The target is a type II toxin-antitoxin system RelE/ParE family toxin.

Target sequence: MSYKVEYTSKARKDLKKLPLDITQGIILSINSIKIDPYSYVKKIKGTKNHPLYTHRVGEHRVILDIEDDRLLIIST

Starting nanobody (VHH) sequence: QWQLVESGGGLVQAGGSLRLSCTASGFPFSISIMAWYRQTAGNEREWVAFIDKYGNPYYAKSVKGRFTISRDNAKNTVYLQMNSLKPEDTAVYYCATGERLSFFGLEVHWGQGTPVTVSS

In silico complex, binder last:
């Protein structure tokens, strides 16, 4: 079962500022984890009522939300 | 316009080898990360390997030790050497990279795929 990947406006702006290979790495990494994202993320502490997660890609951190069958990329 | 064209797929017996090629055009290939994915019927595309702009390879656990990804920047081409093939390697193989200039700005860009069948 795979999650549908979506990006917020903030995430899109963040990624457009990065070097091309870094952006490509994040896009490819998100696509690879979408079938089982919980295996590749860490929960952000203190987000009790609306948990957020981080995913590490090299030196970069991706902030994301996981709901039902959606993987929402919030920022990088 | 970005284009990725895969070739080299076919029918091979288990234990055999195939070499896939993917020729790229329309984007700065030499500074891009390139990847291979594969897809079986009814399933999502699964990551196989990627290679960074420096030529460092990375592999999925299921193919490590059997598959080798490489690139030739002069030919805008990425390769997948597949050895010790198994029936479970049967899939359509796709060349891929990240595209940040699509209408939403952030999507995986795929080639058309090249089918590989490994018979027992």
């Amino acid at each position: 079962m795979s999650y549908k990947v979506e990006y917020t406006s903030k995430a899109r702006k963040d990624l457009k500022k990065l070097p091309l290979d870094i952006t490509q790495g994040i896009i490819l990494s998100i696509n690879s984890i979408k079938i089982d994202p919980y295996s590749y993320v860490k929960k952000i502490k203190g987000t009790k009522n609306h948990p957020l997660y981080t995913h590490r890609v090299g030196e970069h951190r991706v902030i994301l939300d996981i709901e039902d069958d959606r993987l929402l990329i919030i920022s990088t | 316009q970005w284009q990725l064209v895969e070739s080299g797929g076919g029918l091979v017996q288990a234990g055999g080898s195939l070499r896939l090629s993917c020729t790229a055009s329309g984007f700065p290939f030499s500074i891009s990360i390139m990847a291979w994915y594969r897809q079986t019927a009814g399933n999502e595309r699964e990551w196989v390997a990627f290679i960074d702009k420096y030529g460092n390879p990375y592999y999925a656990k299921s193919v490590k030790g059997r598959f080798t990804i490489s690139r030739d920047n002069a030919k805008n081409t990425v390769y997948l050497q597949m050895n010790s093939l198994k029936p479970e390697d049967t899939a359509v193989y796709y060349c891929a990279t990240g595209e940040r200039l699509s209408f939403f700005g952030l999507e995986v860009h795929w080639g058309q795929g090249t089918p590989v069948t490994v018979s027992s």

Every structure here was modelled, and every verdict on binding is a prediction, not a measurement.

## Mutant 1: I33L+A96R

Against the starting design, the I33L+A96R mutant lost heavily on predicted affinity. Binder Ile33, in CDR1, had rested against target Asp21 and made a backbone hydrogen bond to target Gln24, while Ala96, in CDR3, had grazed target Leu28. The mutant could not be placed reliably on the target. A long, charged arginine may fit poorly beside that leucine, but the edits were not separated.

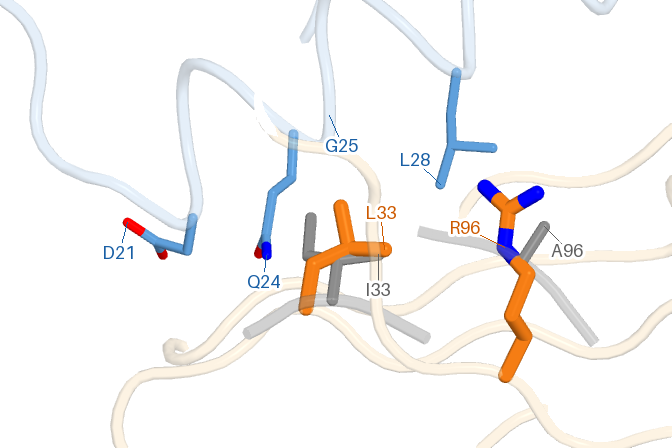
I33L+A96R near target Asp21, Gln24, Gly25 and Leu28, with old side chains gray, new ones orange and target residues blue. The close-ups each come from a single predicted structure, whose polar contacts are dashed; the text counts only contacts that most of the models share.

## Mutant 2: S32H

Due to S32H, the predicted interaction was undermined. Binder Ser32, in CDR1, had hydrogen-bonded to target Gln24. No dependable pose emerged with histidine, whose ring may be too bulky to preserve that bond. The starting design remained the current lead.

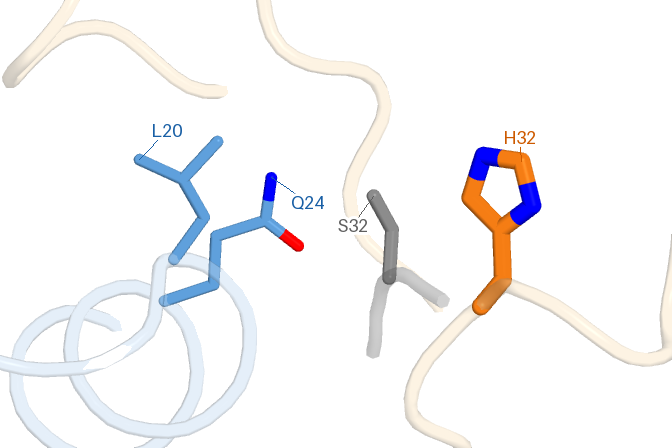
S32H beside target Leu20 and Gln24.

## Mutant 3: D52Y+G98A+L106W

Of the current lead and the D52Y+G98A+L106W mutant, the better predicted binder was the mutant. In CDR2, Asp52 had made no lasting contact, whereas Tyr52 lay against target Asp21 and Ile22. In CDR3, Ala98 kept glycine's backbone hydrogen bond to target Gln24 and added packing against target Gln24, Ile27 and Leu28. Binder Leu106 had touched target Tyr7, Arg12, Leu15 and Ile27, while tryptophan covered target Leu20, Thr23 and Ile27.

Elsewhere, binder Ile33 and Lys53 gained contacts, and binder Pro28, Tyr37 and Glu44 lost some packing. Removing a negative charge near target Asp21 and filling space along the helix may both have helped, though no single edit could be credited. All three were carried forward.

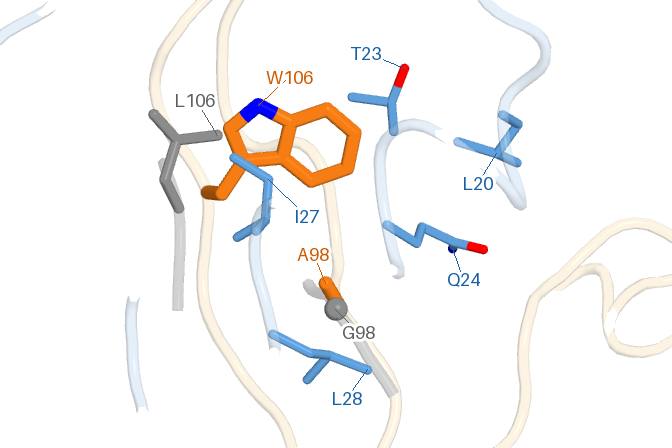
L106W+G98A near target Leu20, Thr23, Gln24, Ile27 and Leu28, with the old binder laid onto the new pose.

## Mutant 4: S32H

Made on the new lead, the S32H mutant showed far poorer predicted binding. Binder Ser32 had still been hydrogen-bonded to target Gln24, and histidine again left no trustworthy pose. Losses on both backgrounds suggested a local problem with the ring.

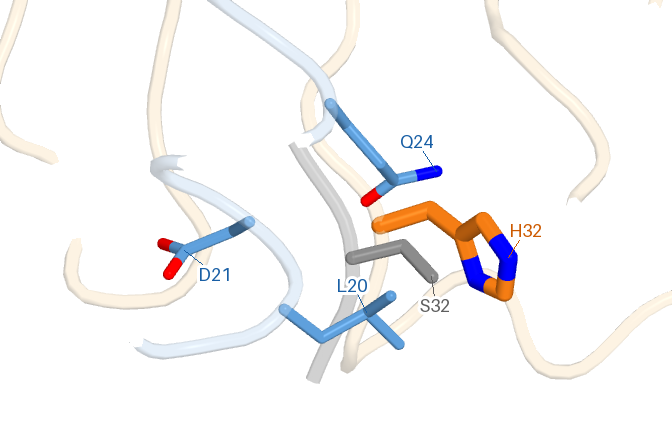
S32H beside target Leu20, Asp21 and Gln24.

## Mutant 5: Y52N+T97I+V108L

The binder bearing Y52N+T97I+V108L was predicted to engage the target far less tightly than the current lead did. The edits removed the Tyr52 ring from target Asp21 and Ile22 and enlarged two CDR3 residues: Thr97, which had brushed target Gln24 and Leu28, and Val108, which had sat against target Leu28 and Asn31. Without a reliable pose, lost packing and new crowding both remained possible causes.

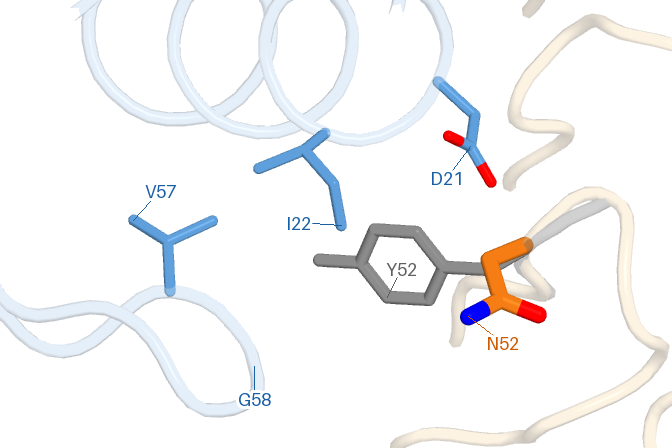
Y52N laid onto the lead's pose, near target Asp21, Ile22, Val57 and Gly58.

## Mutant 6: T97F

With T97F in place, predicted binding fell sharply. Binder Thr97 had only skimmed target Gln24 and Leu28, yet this edit alone left no convincing complex. A light contact need not mean spare room, and the site probably could not hold an aromatic ring.

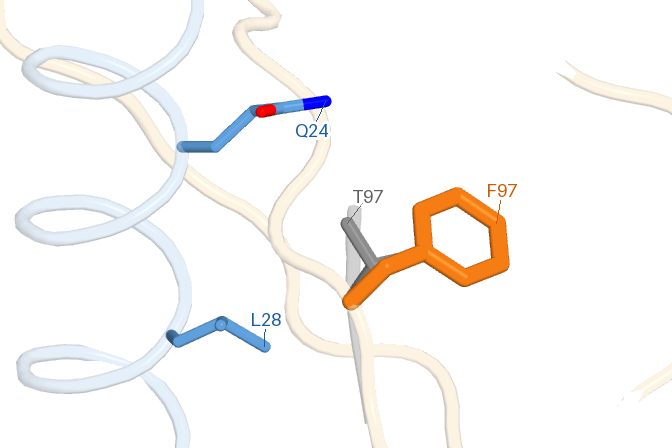
T97F laid onto the lead's pose, near target Gln24 and Leu28.

## Mutant 7: S32T+Y52D+V108H

Against the current lead, the S32T+Y52D+V108H mutant lost by a wide margin on predicted affinity, and its placement was uncertain. Threonine added a branch where binder Ser32 had bonded to target Gln24, aspartate replaced the ring lying on target Asp21 and Ile22, and polar histidine replaced the valine beside target Leu28. Since the starting binder had docked with Asp52, that reversion may not have been the whole cause.

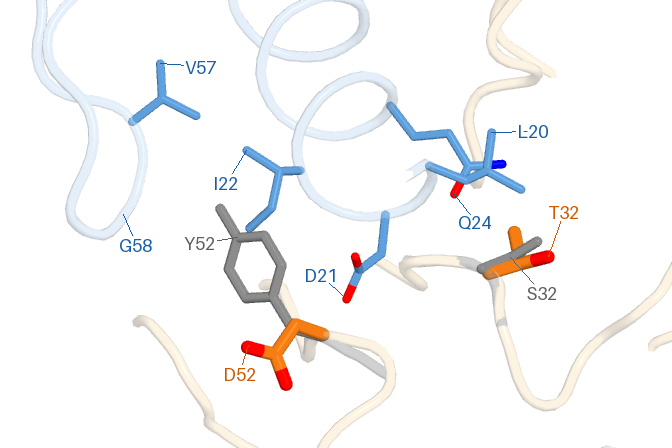
S32T+Y52D laid onto the lead's pose, near target Leu20, Asp21, Ile22 and Gln24.

## Mutant 8: S32T+I33E

Due to S32T+I33E, the modelled interaction was severely undermined. Binder Ser32 had bonded to target Gln24, and binder Ile33 had covered target Asp21, Gln24 and Gly25. No credible pose remained. Glutamate may have been repelled by target Asp21, although threonine could also have contributed.

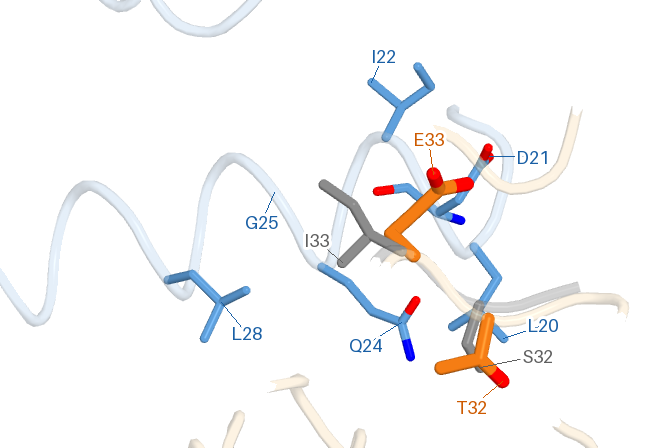
S32T+I33E laid onto the lead's pose, near target Asp21, Gln24 and Gly25.

## Mutant 9: I33L+Y52G

Between the current lead and the I33L+Y52G mutant, the better predicted binder was the lead, by far. Binder Ile33 and Tyr52 had both leaned on target Asp21, and the mutant had no well-defined pose. Leucine keeps isoleucine's size and nonpolar character, whereas glycine removes a whole side chain, so Y52G seemed the likelier cause, though it was not tested alone.

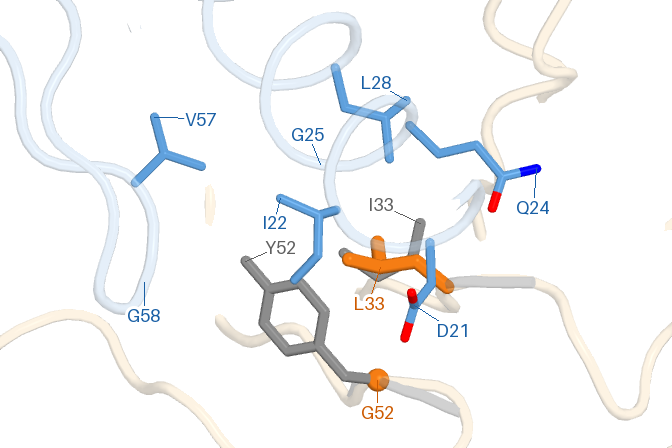
I33L+Y52G laid onto the lead's pose, near target Asp21, Ile22, Gln24 and Gly25.

## Mutant 10: W106Y

The W106Y mutant showed essentially unchanged predicted binding. Binder Trp106 had spanned target Leu20, Thr23 and Ile27. Tyrosine kept target Ile27 and reached target Tyr7, while binder Tyr58 lost contact with target Glu59. Either ring seemed to suit this largely nonpolar patch, and the current lead kept tryptophan.

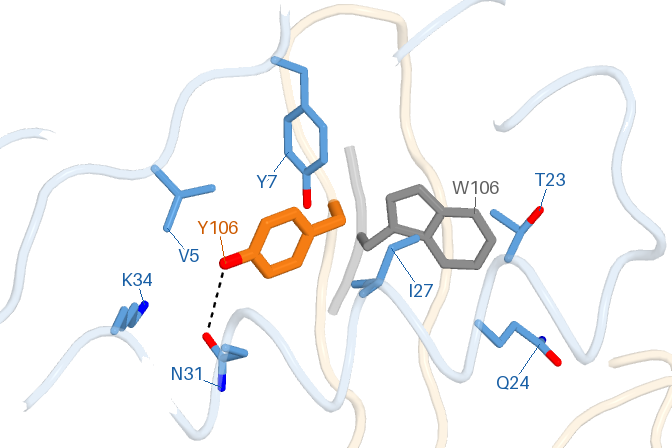
W106Y among target Tyr7, Thr23, Gln24 and Ile27.

## Mutant 11: I31D+S32N+F104G

The binder bearing I31D+S32N+F104G was predicted to engage the target about as tightly as the current lead did. In CDR1, Ile31 had rested on target Leu20, whereas Asp31 only brushed target Leu20, Asp21 and Gln24. Binder Asn32 preserved the hydrogen bond to target Gln24 and also pressed against it. In CDR3, Gly104 gave up phenylalanine's contact with target Arg12.

Binder Ile33, Phe103 and Val108 also lost contact with target Gly25, Lys16 and Asn31, respectively. Either these losses mattered little or gains offset them. None of the edits was kept at this step.

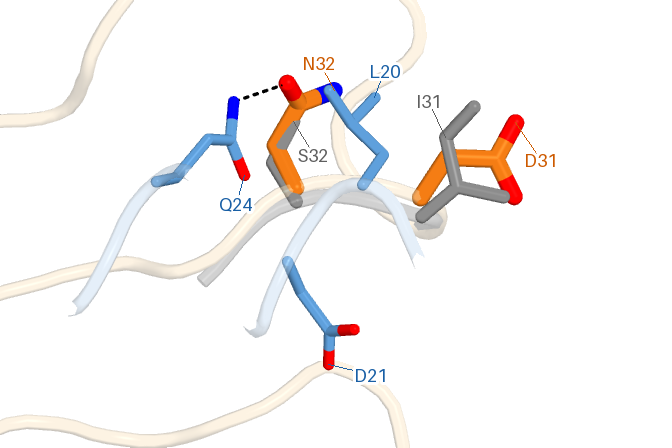
I31D+S32N beside target Leu20, Asp21 and Gln24.

## Mutant 12: A96L+T97S+V108K

With A96L+T97S+V108K in place, predicted binding fell steeply. All three original CDR3 residues had bordered target Leu28, with Val108 making the firmest contact. The mutant could not be docked with confidence. Added bulk at binder position 96 or a charge at 108 might disturb this nonpolar cluster, but no edit was isolated.

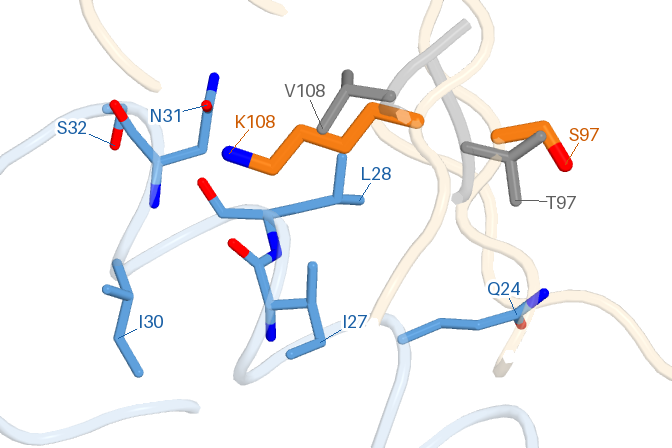
T97S+V108K laid onto the lead's pose, near target Gln24, Ile27, Leu28 and Asn31.

## Mutant 13: Y52R

Against the current lead, the Y52R mutant lost badly on predicted affinity. Binder Tyr52 had lain across target Asp21 and Ile22. Arginine could in principle pair with that aspartate, but no reliable pose appeared. A flat ring apparently suited the surface better than a flexible chain of complementary charge.

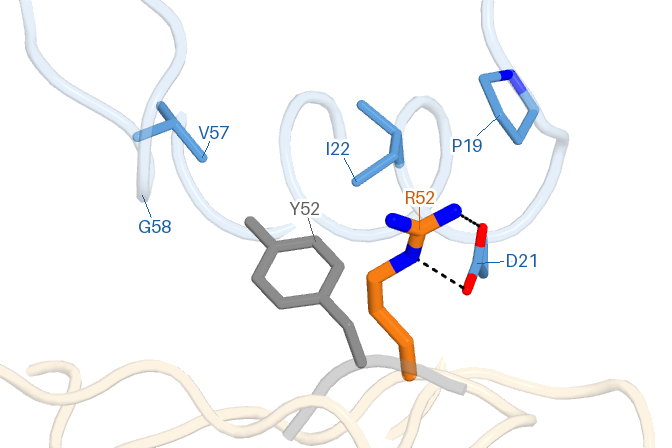
Y52R near target Pro19, Asp21, Ile22, Val57 and Gly58.

## Mutant 14: I31D+V108I

Due to I31D+V108I, the predicted interaction was reinforced. Binder position 31 exchanged its packing against target Leu20 for a backbone-to-backbone hydrogen bond with target Asp21, a bond that did not use the new carboxylate. Binder Ile108 kept valine's contacts with target Leu28 and Asn31, perhaps filling the space better, while binder Ala98 lost touch with that leucine. The credit could not be divided, and both edits were carried forward.

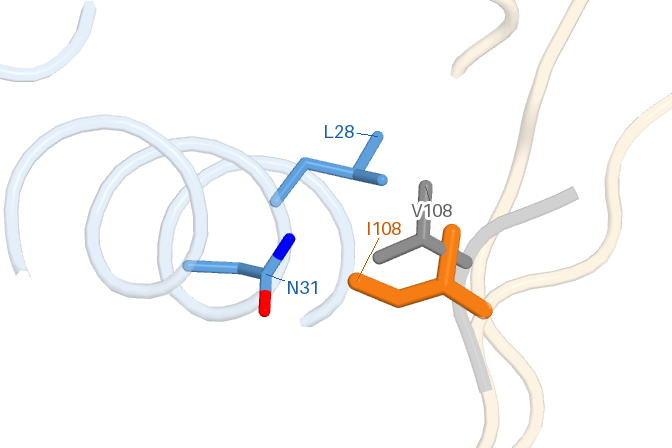
V108I beside target Leu28 and Asn31.

## Mutant 15: I33Q+A35I

Of the current lead and the I33Q+A35I mutant, the lead was much the better predicted binder. In CDR1, Ile33 had covered target Asp21, Gln24 and Gly25, and Ala35 had just reached target Leu28. The mutant's pose was unresolved. Glutamine may have been too polar for its site, or isoleucine too large for the alanine's.

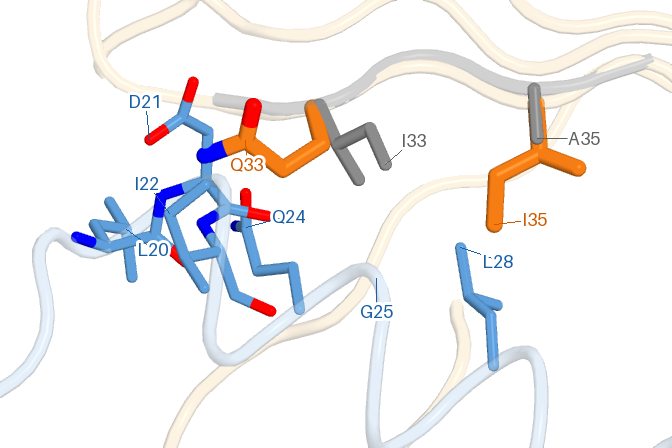
I33Q+A35I laid onto the lead's pose, near target Asp21, Gln24, Gly25 and Leu28.

## Mutant 16: I33L

The I33L mutant showed better predicted binding and became the current lead. Binder Leu33 retained the packing against target Asp21 and Gly25 and the backbone hydrogen bond to target Gln24, but no longer packed against that glutamine. Binder Thr97 gained a hydrogen bond to target Gln24 and binder Arg100 one to the backbone of target Leu15, while binder Asp31 lost its backbone bond.

Leucine's different branching may have let the loops settle more favorably. The same edit had appeared in mutants 1 and 9, so their losses probably came from the accompanying edits, although the backgrounds also differed.

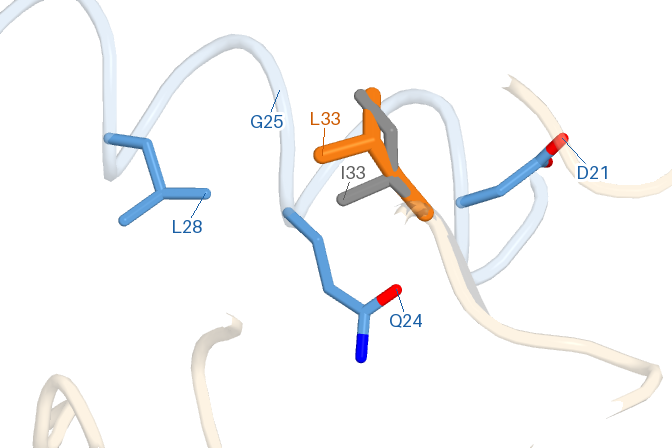
I33L beside target Asp21, Gln24, Gly25 and Leu28.

## Mutant 17: D31L+A35I

The binder bearing D31L+A35I was expected to engage the target far less tightly than the current lead did. Binder Asp31 had lightly touched target Leu20, Asp21 and Gln24, and binder Ala35 had grazed target Leu28. No dependable complex emerged. Binder position 31 had earlier accommodated nonpolar isoleucine, and both mutants containing A35I fared badly, which suggested crowding at 35 without proving it.

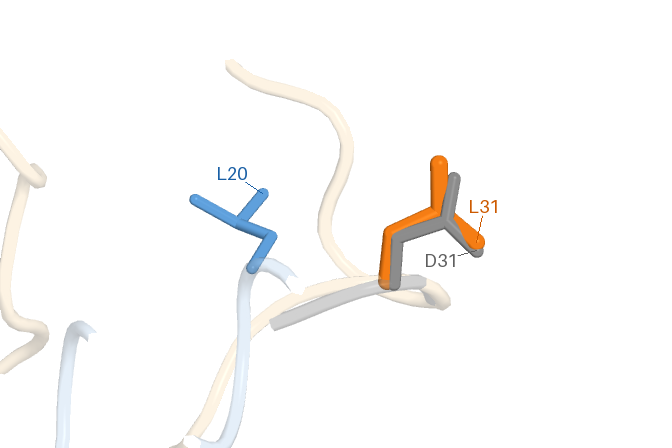
D31L laid onto the lead's pose, near target Leu20.

## The final design and what the predictions favor

The best design was mutant 16, which carried I31D+I33L+D52Y+G98A+L106W+V108I. It was predicted to bind far better than the start, with moderate confidence in its modelled interface.

Final sequence: QWQLVESGGGLVQAGGSLRLSCTASGFPFSDSLMAWYRQTAGNEREWVAFIYKYGNPYYAKSVKGRFTISRDNAKNTVYLQMNSLKPEDTAVYYCATAERLSFFGWEIHWGQGTPVTVSS

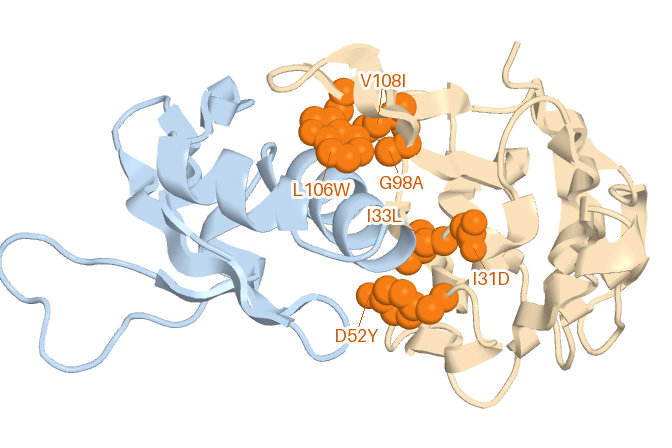
The final complex, with the target pale blue, the binder pale orange and side chains that differ from the start as orange spheres.

The predictions favor a binder that covers the target helix from Leu20 to Ser32. Target Gln24 is the polar anchor, hydrogen-bonded by binder Ser32 and Thr97 and by the backbones of binder Leu33 and Ala98. Binder Tyr37, Lys53 and Arg100 add hydrogen bonds around this core.

On the binder, the models favor compact polar residues at 32 and 97, leucine at 33, tyrosine at 52, alanine at 98, tryptophan or tyrosine at 106, and a branched nonpolar residue such as isoleucine at 108. The choices at 98 and 108, like aspartate at 31, were supported only in combination.

They argue directly against histidine at 32, arginine at 52 and phenylalanine at 97. Less certainly, they disfavor polar side chains at 33, small ones at 52, extra bulk at 35 or 96, and polar or charged residues at 108, next to target Leu28.